# A nanobody against a Vibrio peptidase C39 domain

The target is a peptidase C39 domain-containing protein from Vibrio, and its sequence may cover just one domain. The site is a patch of strands carrying Ala27, Gln29, His45, Phe51, Ile86 and Leu88, bordered by loops and helices.

Target sequence: MVRIGAQGMNLKQVMELASRIRLIARAVQCEIEELDQLTLPCIIHWDLNHFVVLTKVCNGKVDINDPAQGKRQLSTIEFARCFTGIALELPPQ

Starting nanobody sequence: EVQLVESGGGLVQPGGSLRLSCTTSTSSFLSVRTGWYRQAPGKQRELVASIMSGGRIDYADSMKGRFTISRDNARNTVFLEMNNLTTEDTAVYYCNAQLLGRDLDTQDYWGQGTQVTVSS

In silico complex, binder last:
């Protein structure tokens, strides 16, 4: 179990967390028109070098939790600029 | 291990058509963006077209509807349909794949290139 503060992850910890996510998550290819089919919350690939949490999809608007910028609501146009099309769906608890 | 296999190049007359394909094989990487670049002798390599995993397509302005990029996810293959070719389209065409690895970092991979020659 990794205990992480906002600024406490070193490179090894980041790589280990990423590996764990890749093992447990269901990676899916998702077009913008298919966002409402995702199991939420999920992790989405963002701007090639980032990941954010997708929390809600509602009729042309998308809510994300961005570790760098906090909670945001985006239009489809804004979202499409950064979303690469890869989502990592987490197992149900 | 990542392998990109390009095919479909060759010699064609002006006004003709070619279909290039790029198949990505990997057991551990996710395809984020696949695209085509070209490089004519003495010129810089330039983007032709790309397709994102989410379906967003980008074309270089100079392609102006003559080229169409598409994909077949079942075969992990991206195609470039090139129509109404001219001698100015003569170049080596390279497949580029941006893949997401196990460390969740995106890395670029390039194919060996396939020659397209447009000549009478």
């Amino acid at each position: 179990m990794v205990r992480i503060g906002a600024q406490g992850m070193n490179l090894k910890q980041v790589m280990e967390l990423a590996s764990r996510i890749r093992l447990i998550a269901r990676a899916v290819q998702c077009e913008i028109e298919e966002l409402d089919q995702l199991t939420l919350p999920c992790i989405i690939h963002w701007d090639l070098n980032h990941f954010v949490v997708l929390t809600k999809v509602c009729n042309g608007k998308v809510d994300i939790n961005d570790p760098a910028q906090g909670k945001r609501q985006l239009s489809t146009i804004e979202f499409a600029r950064c979303f690469t099309g890869i989502a990592l769906e987490l197992p149900p608890q | 291990e990542v392998q990109l296999v390009e095919s479909g190049g060759g010699l064609v007359q002006p006004g003709g058509s070619l279909r290039l394909s790029c198949t990505t094989s990997t057991s551990s990487f996710l395809s984020v963006r696949t695209g085509w670049y070209r490089q004519a002798p003495g010129k810089q390599r330039e983007l032709v077209a790309s397709i994102m995993s989410g379906g967003r397509i980008d074309y270089a302005d100079s392609m102006k509807g003559r080229f169409t990029i598409s994909r077949d996810n079942a075969r992990n293959t991206v195609f470039l349909e090139m129509n109404n070719l001219t001698t100015e389209d003569t170049a080596v065409y390279y497949c580029n794949a941006q893949l997401l690895g196990r460390d969740l970092d995106t890395q670029d991979y390039w194919g060996q290139g396939t020659q397209v020659t447009v000549s009478s």

All structures and binding effects here come from a prediction model, not from experiments. Numbering runs sequentially along each chain, with no antibody scheme. Each trial alters the template, the best design so far, and changed residues always belong to the binder.

## The CDR1 and CDR2 contacts

Q: Leu30 rests against the target's Ala27 and Ile86. What does L30M do?

A: It is computed to be neutral, so the template stays. Methionine keeps both contacts and also reaches the target's Val28 and Gln29, apparently without benefit.

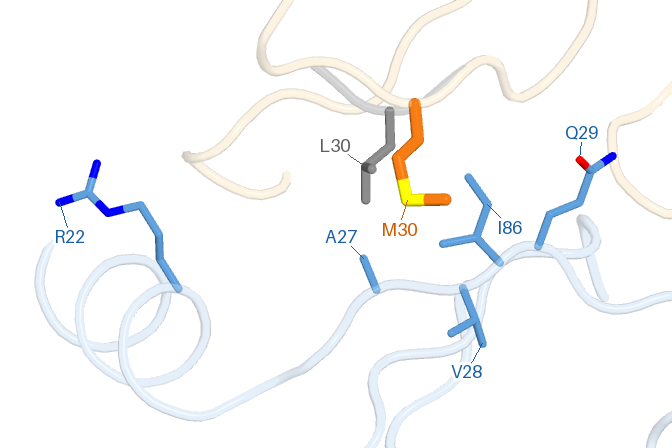
L30M near Ala27, Gln29 and Ile86, with the old side chain gray, the new one orange and target residues blue. These views use one predicted model apiece and draw its polar contacts as dashes; the text goes by what most predictions agree on, which may be fewer bonds.

Q: Ser53 hydrogen-bonds to the target's Gln29 and Thr84 and lies against Gly85, while Gly101 has no steady contact. How do S53N and G101R fare?

A: The pair is computed to be unfavorable. No reliable pose emerges. Asparagine may crowd a tight spot, though Arg101 could also be responsible.

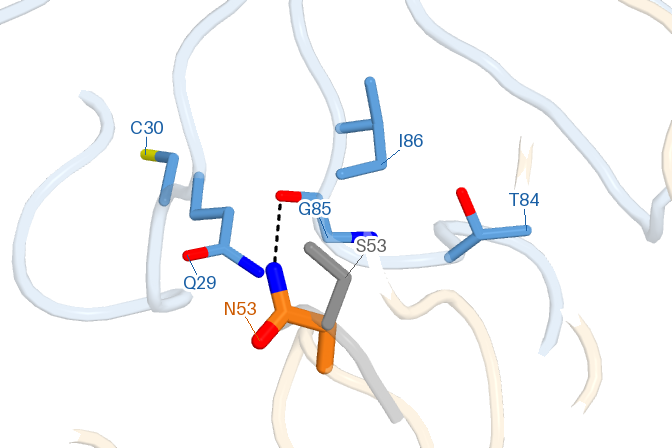
S53N beside the target's Gln29, Thr84 and Gly85.

Q: What about L30F, S53A and G55D, which alter the same Leu30 and Ser53 contacts plus a glycine with no regular partner?

A: The computed effect is unfavorable, and the binder's placement becomes uncertain. A bulky ring at 30, or an acid near the target's Glu31, might interfere, but no change is isolated.

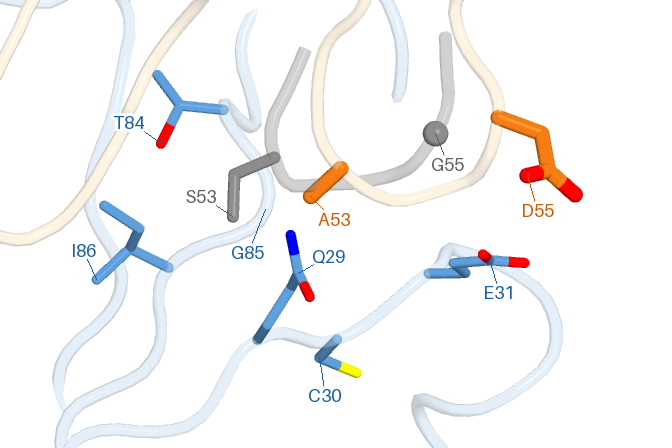
S53A and G55D laid onto the earlier pose, near the target's Gln29, Glu31 and Thr84.

## CDR3 beside Ile86

Q: Leu100 packs against the target's Ile86. What follows from L100V?

A: This change is computed to be strongly unfavorable. The model cannot place the binder confidently, perhaps because valine is too short to fill this hydrophobic spot.

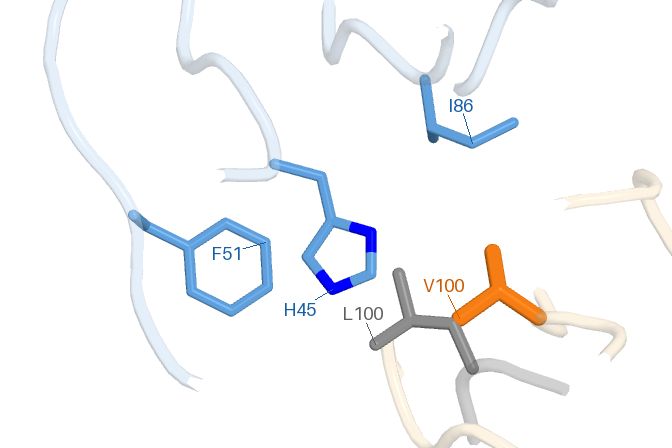
L100V near the target's His45, Phe51 and Ile86.

Q: And L100Y, at the same contact with Ile86?

A: Tyrosine is computed to be strongly unfavorable too, with no dependable pose. Since smaller and larger side chains both lose, the spot probably selects for leucine's shape.

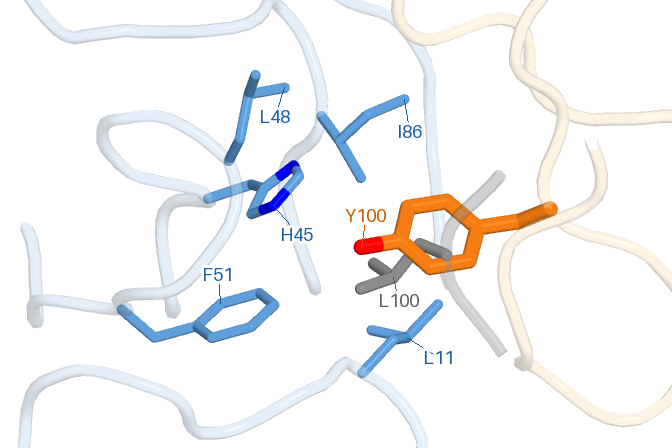
L100Y among the target's His45, Leu48, Phe51 and Ile86.

Q: Val32 sits on the target's His45 and Thr84. What if V32I accompanies L100D at the Ile86 contact?

A: Together they are computed to be very unfavorable, and the pose is unresolved. Burying a charge in place of Leu100 is the likelier cause, though Ile32 is not tested alone.

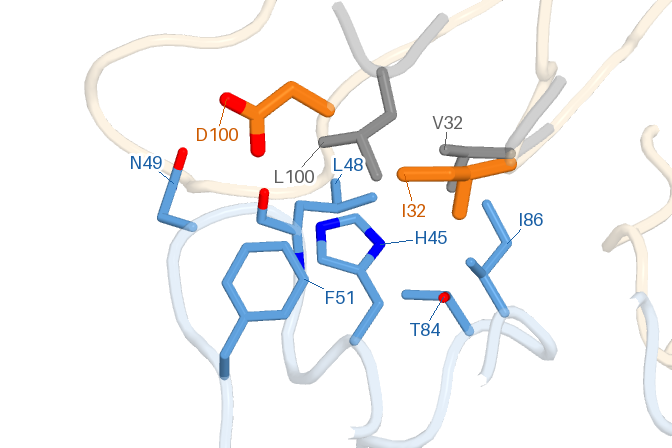
V32I and L100D laid onto the earlier pose, near the target's His45, Thr84 and Ile86.

## Around Thr84

Q: Met52 leans on the target's Thr84, while Ser31 and Arg102 only graze Ile86 and Arg22, respectively. How do S31I, M52R and R102L fare?

A: The set is computed to be unfavorable. With no trustworthy pose, one guess is that arginine suits the Thr84 contact less than nonpolar methionine does.

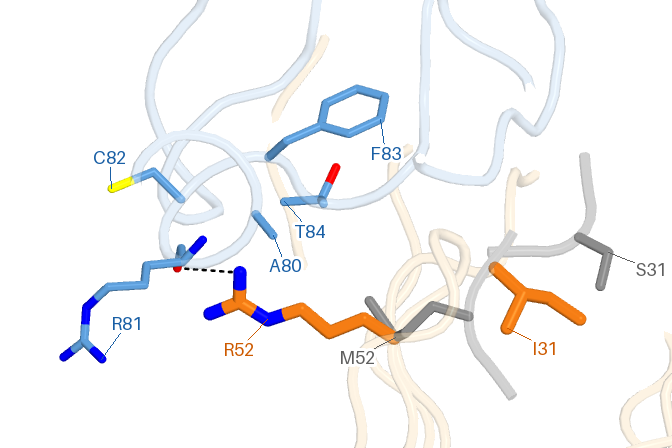
M52R and S31I, with the target's Ala80 through Thr84.

Q: Met52 and Ser53 both meet the target's Thr84, and Gln98 brushes Leu48. What do M52H, S53N and Q98I do?

A: They are computed to be strongly unfavorable, leaving the docking uncertain. Asn53 again appears in a losing set, which suggests crowding without proving it.

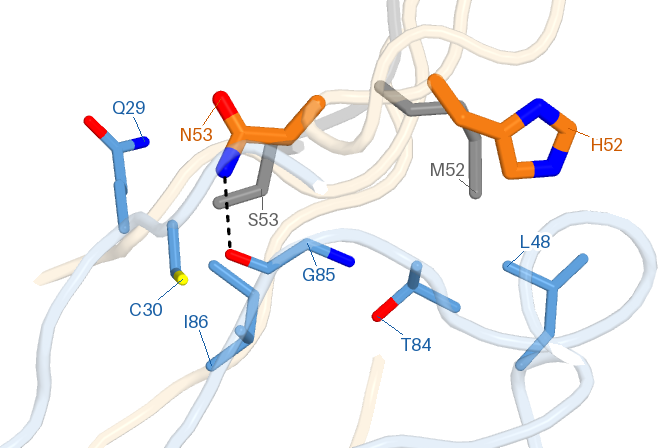
S53N and M52H near the target's Gln29, Thr84 and Gly85.

Q: What comes of V32H and R102Y, replacing the valine on the target's His45 and Thr84 and the arginine skimming Arg22?

A: The computed result is highly unfavorable. No convincing pose forms. A polar ring may fit poorly in valine's place, but the tyrosine could contribute.

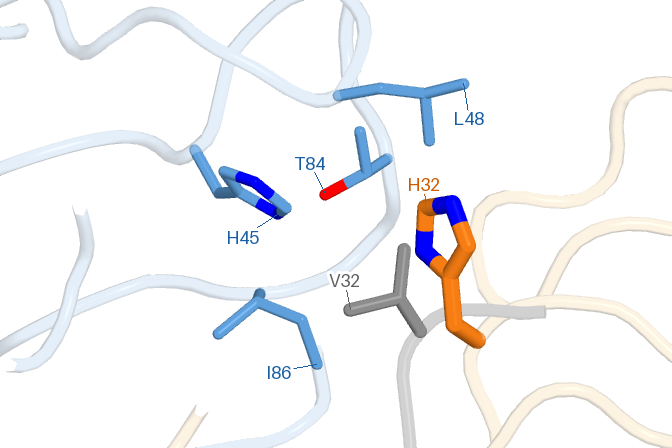
V32H near the target's His45, Thr84 and Ile86.

## The CDR2 turn and the CDR3 contacts

Q: Ser31 lightly touches the target's Ile86, and Ser53 bonds to Gln29 and Thr84. What happens with S31I and S53A?

A: The pair is computed to be favorable and becomes the template. Ala53 gives up the side-chain hydrogen bond, keeps the backbone bonds, and packs against the target's Gln29, Gly85 and Ile86. Ile31 still only grazes Ile86. A snug methyl group may suit position 53, though the credit cannot be divided. Both changes appeared in losing sets, where their companions may have been at fault.

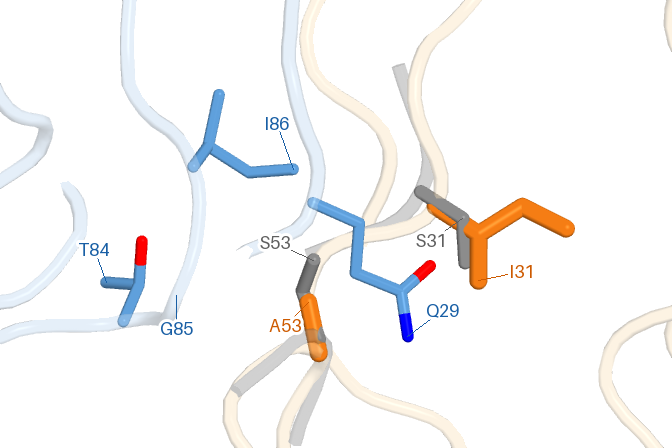
S53A and S31I with the target's Gln29, Thr84, Gly85 and Ile86.

Q: In this template, Gly54 bonds to the backbone of the target's Thr84, Gly101 brushes Arg22, and Leu104 covers Ala18, Ser19, Arg22 and Phe51. What do G54Y, G101A and L104V do?

A: The trio is computed to be strongly unfavorable, and no pose is credible. Tyrosine may overfill the turn, or valine may fall short of leucine's broad contact.

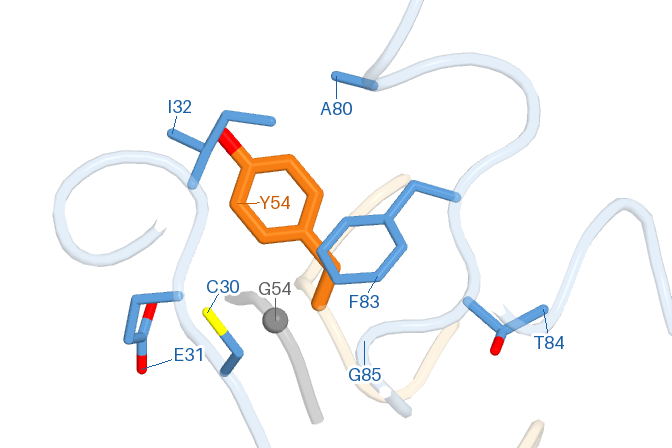
G54Y near the target's Glu31, Phe83 and Thr84.

Q: Leu100 now rests on the target's His45 and Phe51, and Thr106 hydrogen-bonds to the Leu48 backbone. How do L100T and T106E fare?

A: A large unfavorable effect is computed, with no settled pose. Threonine probably underfills position 100, and glutamate lacks the hydroxyl that likely makes the bond at 106.

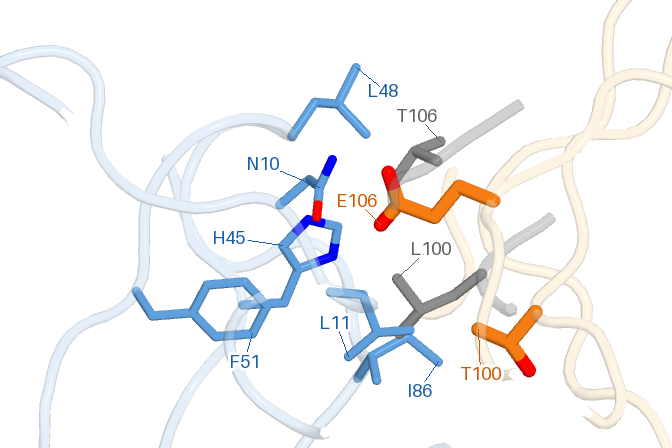
T106E and L100T near the target's His45, Leu48 and Phe51.

Q: What does G54S do at the backbone bond to the target's Thr84?

A: It is computed to be favorable and joins the template. The bond persists and nothing new is touched, so the contacts do not explain the gain. Serine may stiffen the turn.

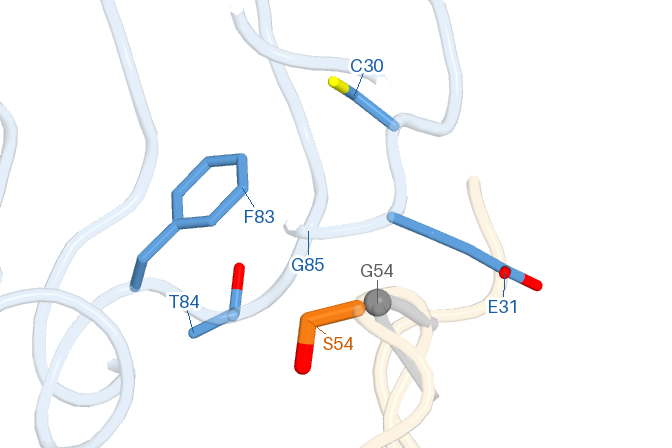
G54S near the target's Glu31, Thr84 and Gly85.

## Across the three loops

Q: Leu30 meets the target's Ala27 and Ile86, Arg33 has no steady partner, and Gln98 skims Leu48. What about L30I, R33L and Q98K?

A: Computed to be favorable, all three are carried forward. Ile30 keeps only the Ile86 contact, Leu33 stays clear of the target, and Lys98 packs on Leu48. Lysine's long hydrocarbon stem may help, but its share is unknown.

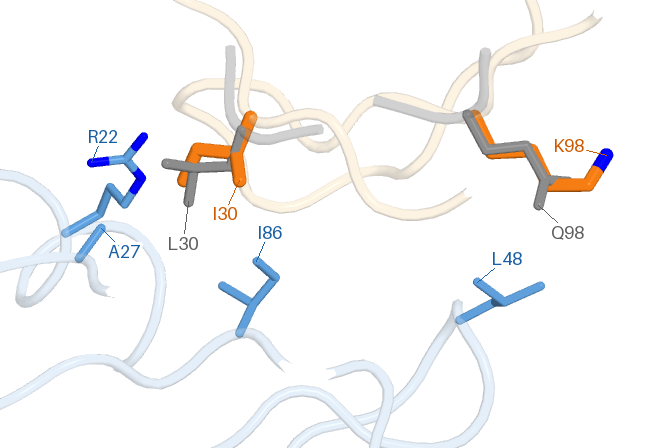
L30I and Q98K with the target's Ala27, Leu48 and Ile86.

Q: Arg102 grazes the target's Ser19 and Arg22, while Asp105 and Gln107 make no lasting contact. What follows from R102A, D105E and Q107Y?

A: The computed effect is neutral, and the template is unchanged. None of the new residues steadily touches the target, so these positions seem peripheral.

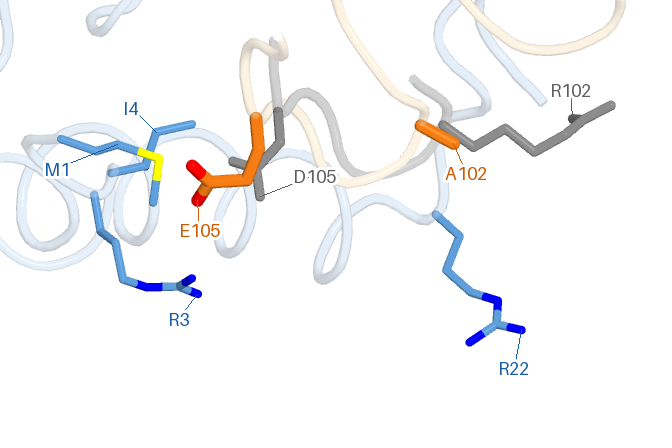
R102A and D105E, with the target's Met1, Arg3, Ile4 and Arg22.

Q: Ala53 and Ser54 bond to the backbone of the target's Thr84, and Leu100 lies on His45 and Phe51. What do A53D, S54D and L100P do?

A: They are computed to be strongly unfavorable. The pose becomes unreliable. Two acids near the target's Glu31 may be repelled, and proline may distort CDR3.

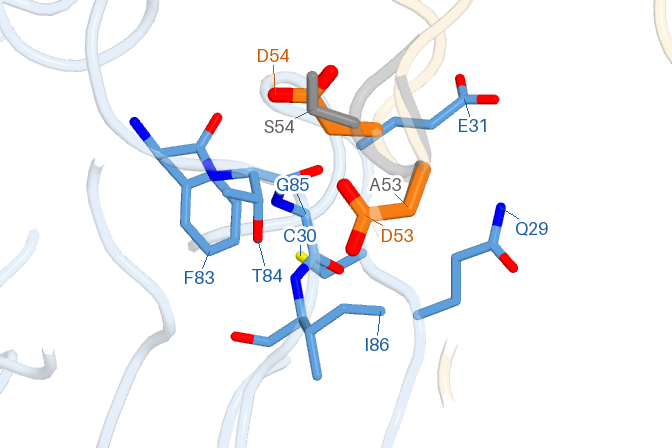
A53D and S54D laid onto the earlier pose, near the target's Gln29, Glu31 and Thr84.

## What the target wants

The best design carries L30I, S31I, R33L, S53A, G54S and Q98K. It is computed to be far more favorable than the start, with moderate confidence in its interface.

Final sequence: EVQLVESGGGLVQPGGSLRLSCTTSTSSFIIVLTGWYRQAPGKQRELVASIMASGRIDYADSMKGRFTISRDNARNTVFLEMNNLTTEDTAVYYCNAKLLGRDLDTQDYWGQGTQVTVSS

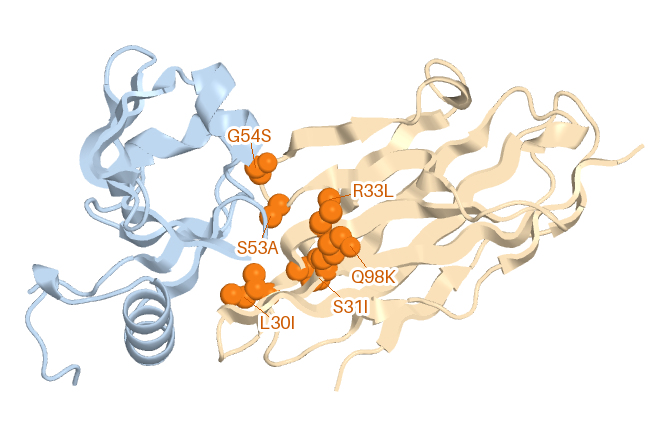
The final complex, with the target pale blue, the binder pale orange and side chains that differ from the start as orange spheres.

The predictions favor small residues at binder positions 53 and 54, whose backbones bond to the target's Thr84. They favor leucine at 100, against His45 and Phe51, as every design replacing it is computed to be much worse. Position 30 accepts a flexible or branched nonpolar side chain on Ile86.

The binder's Val32, Met52 and Leu104 supply further packing, and Lys98 and Thr106 hold the target's Leu48, although none is tested alone. In the final model, binder Arg71 forms a salt bridge with Glu31, and Arg56 bonds to the backbone of Ala80 and Arg81.

The predictions argue against resizing Leu100 and, less firmly because those changes come in groups, against rings at 30 or 32 and bulk or negative charge at 53 to 55.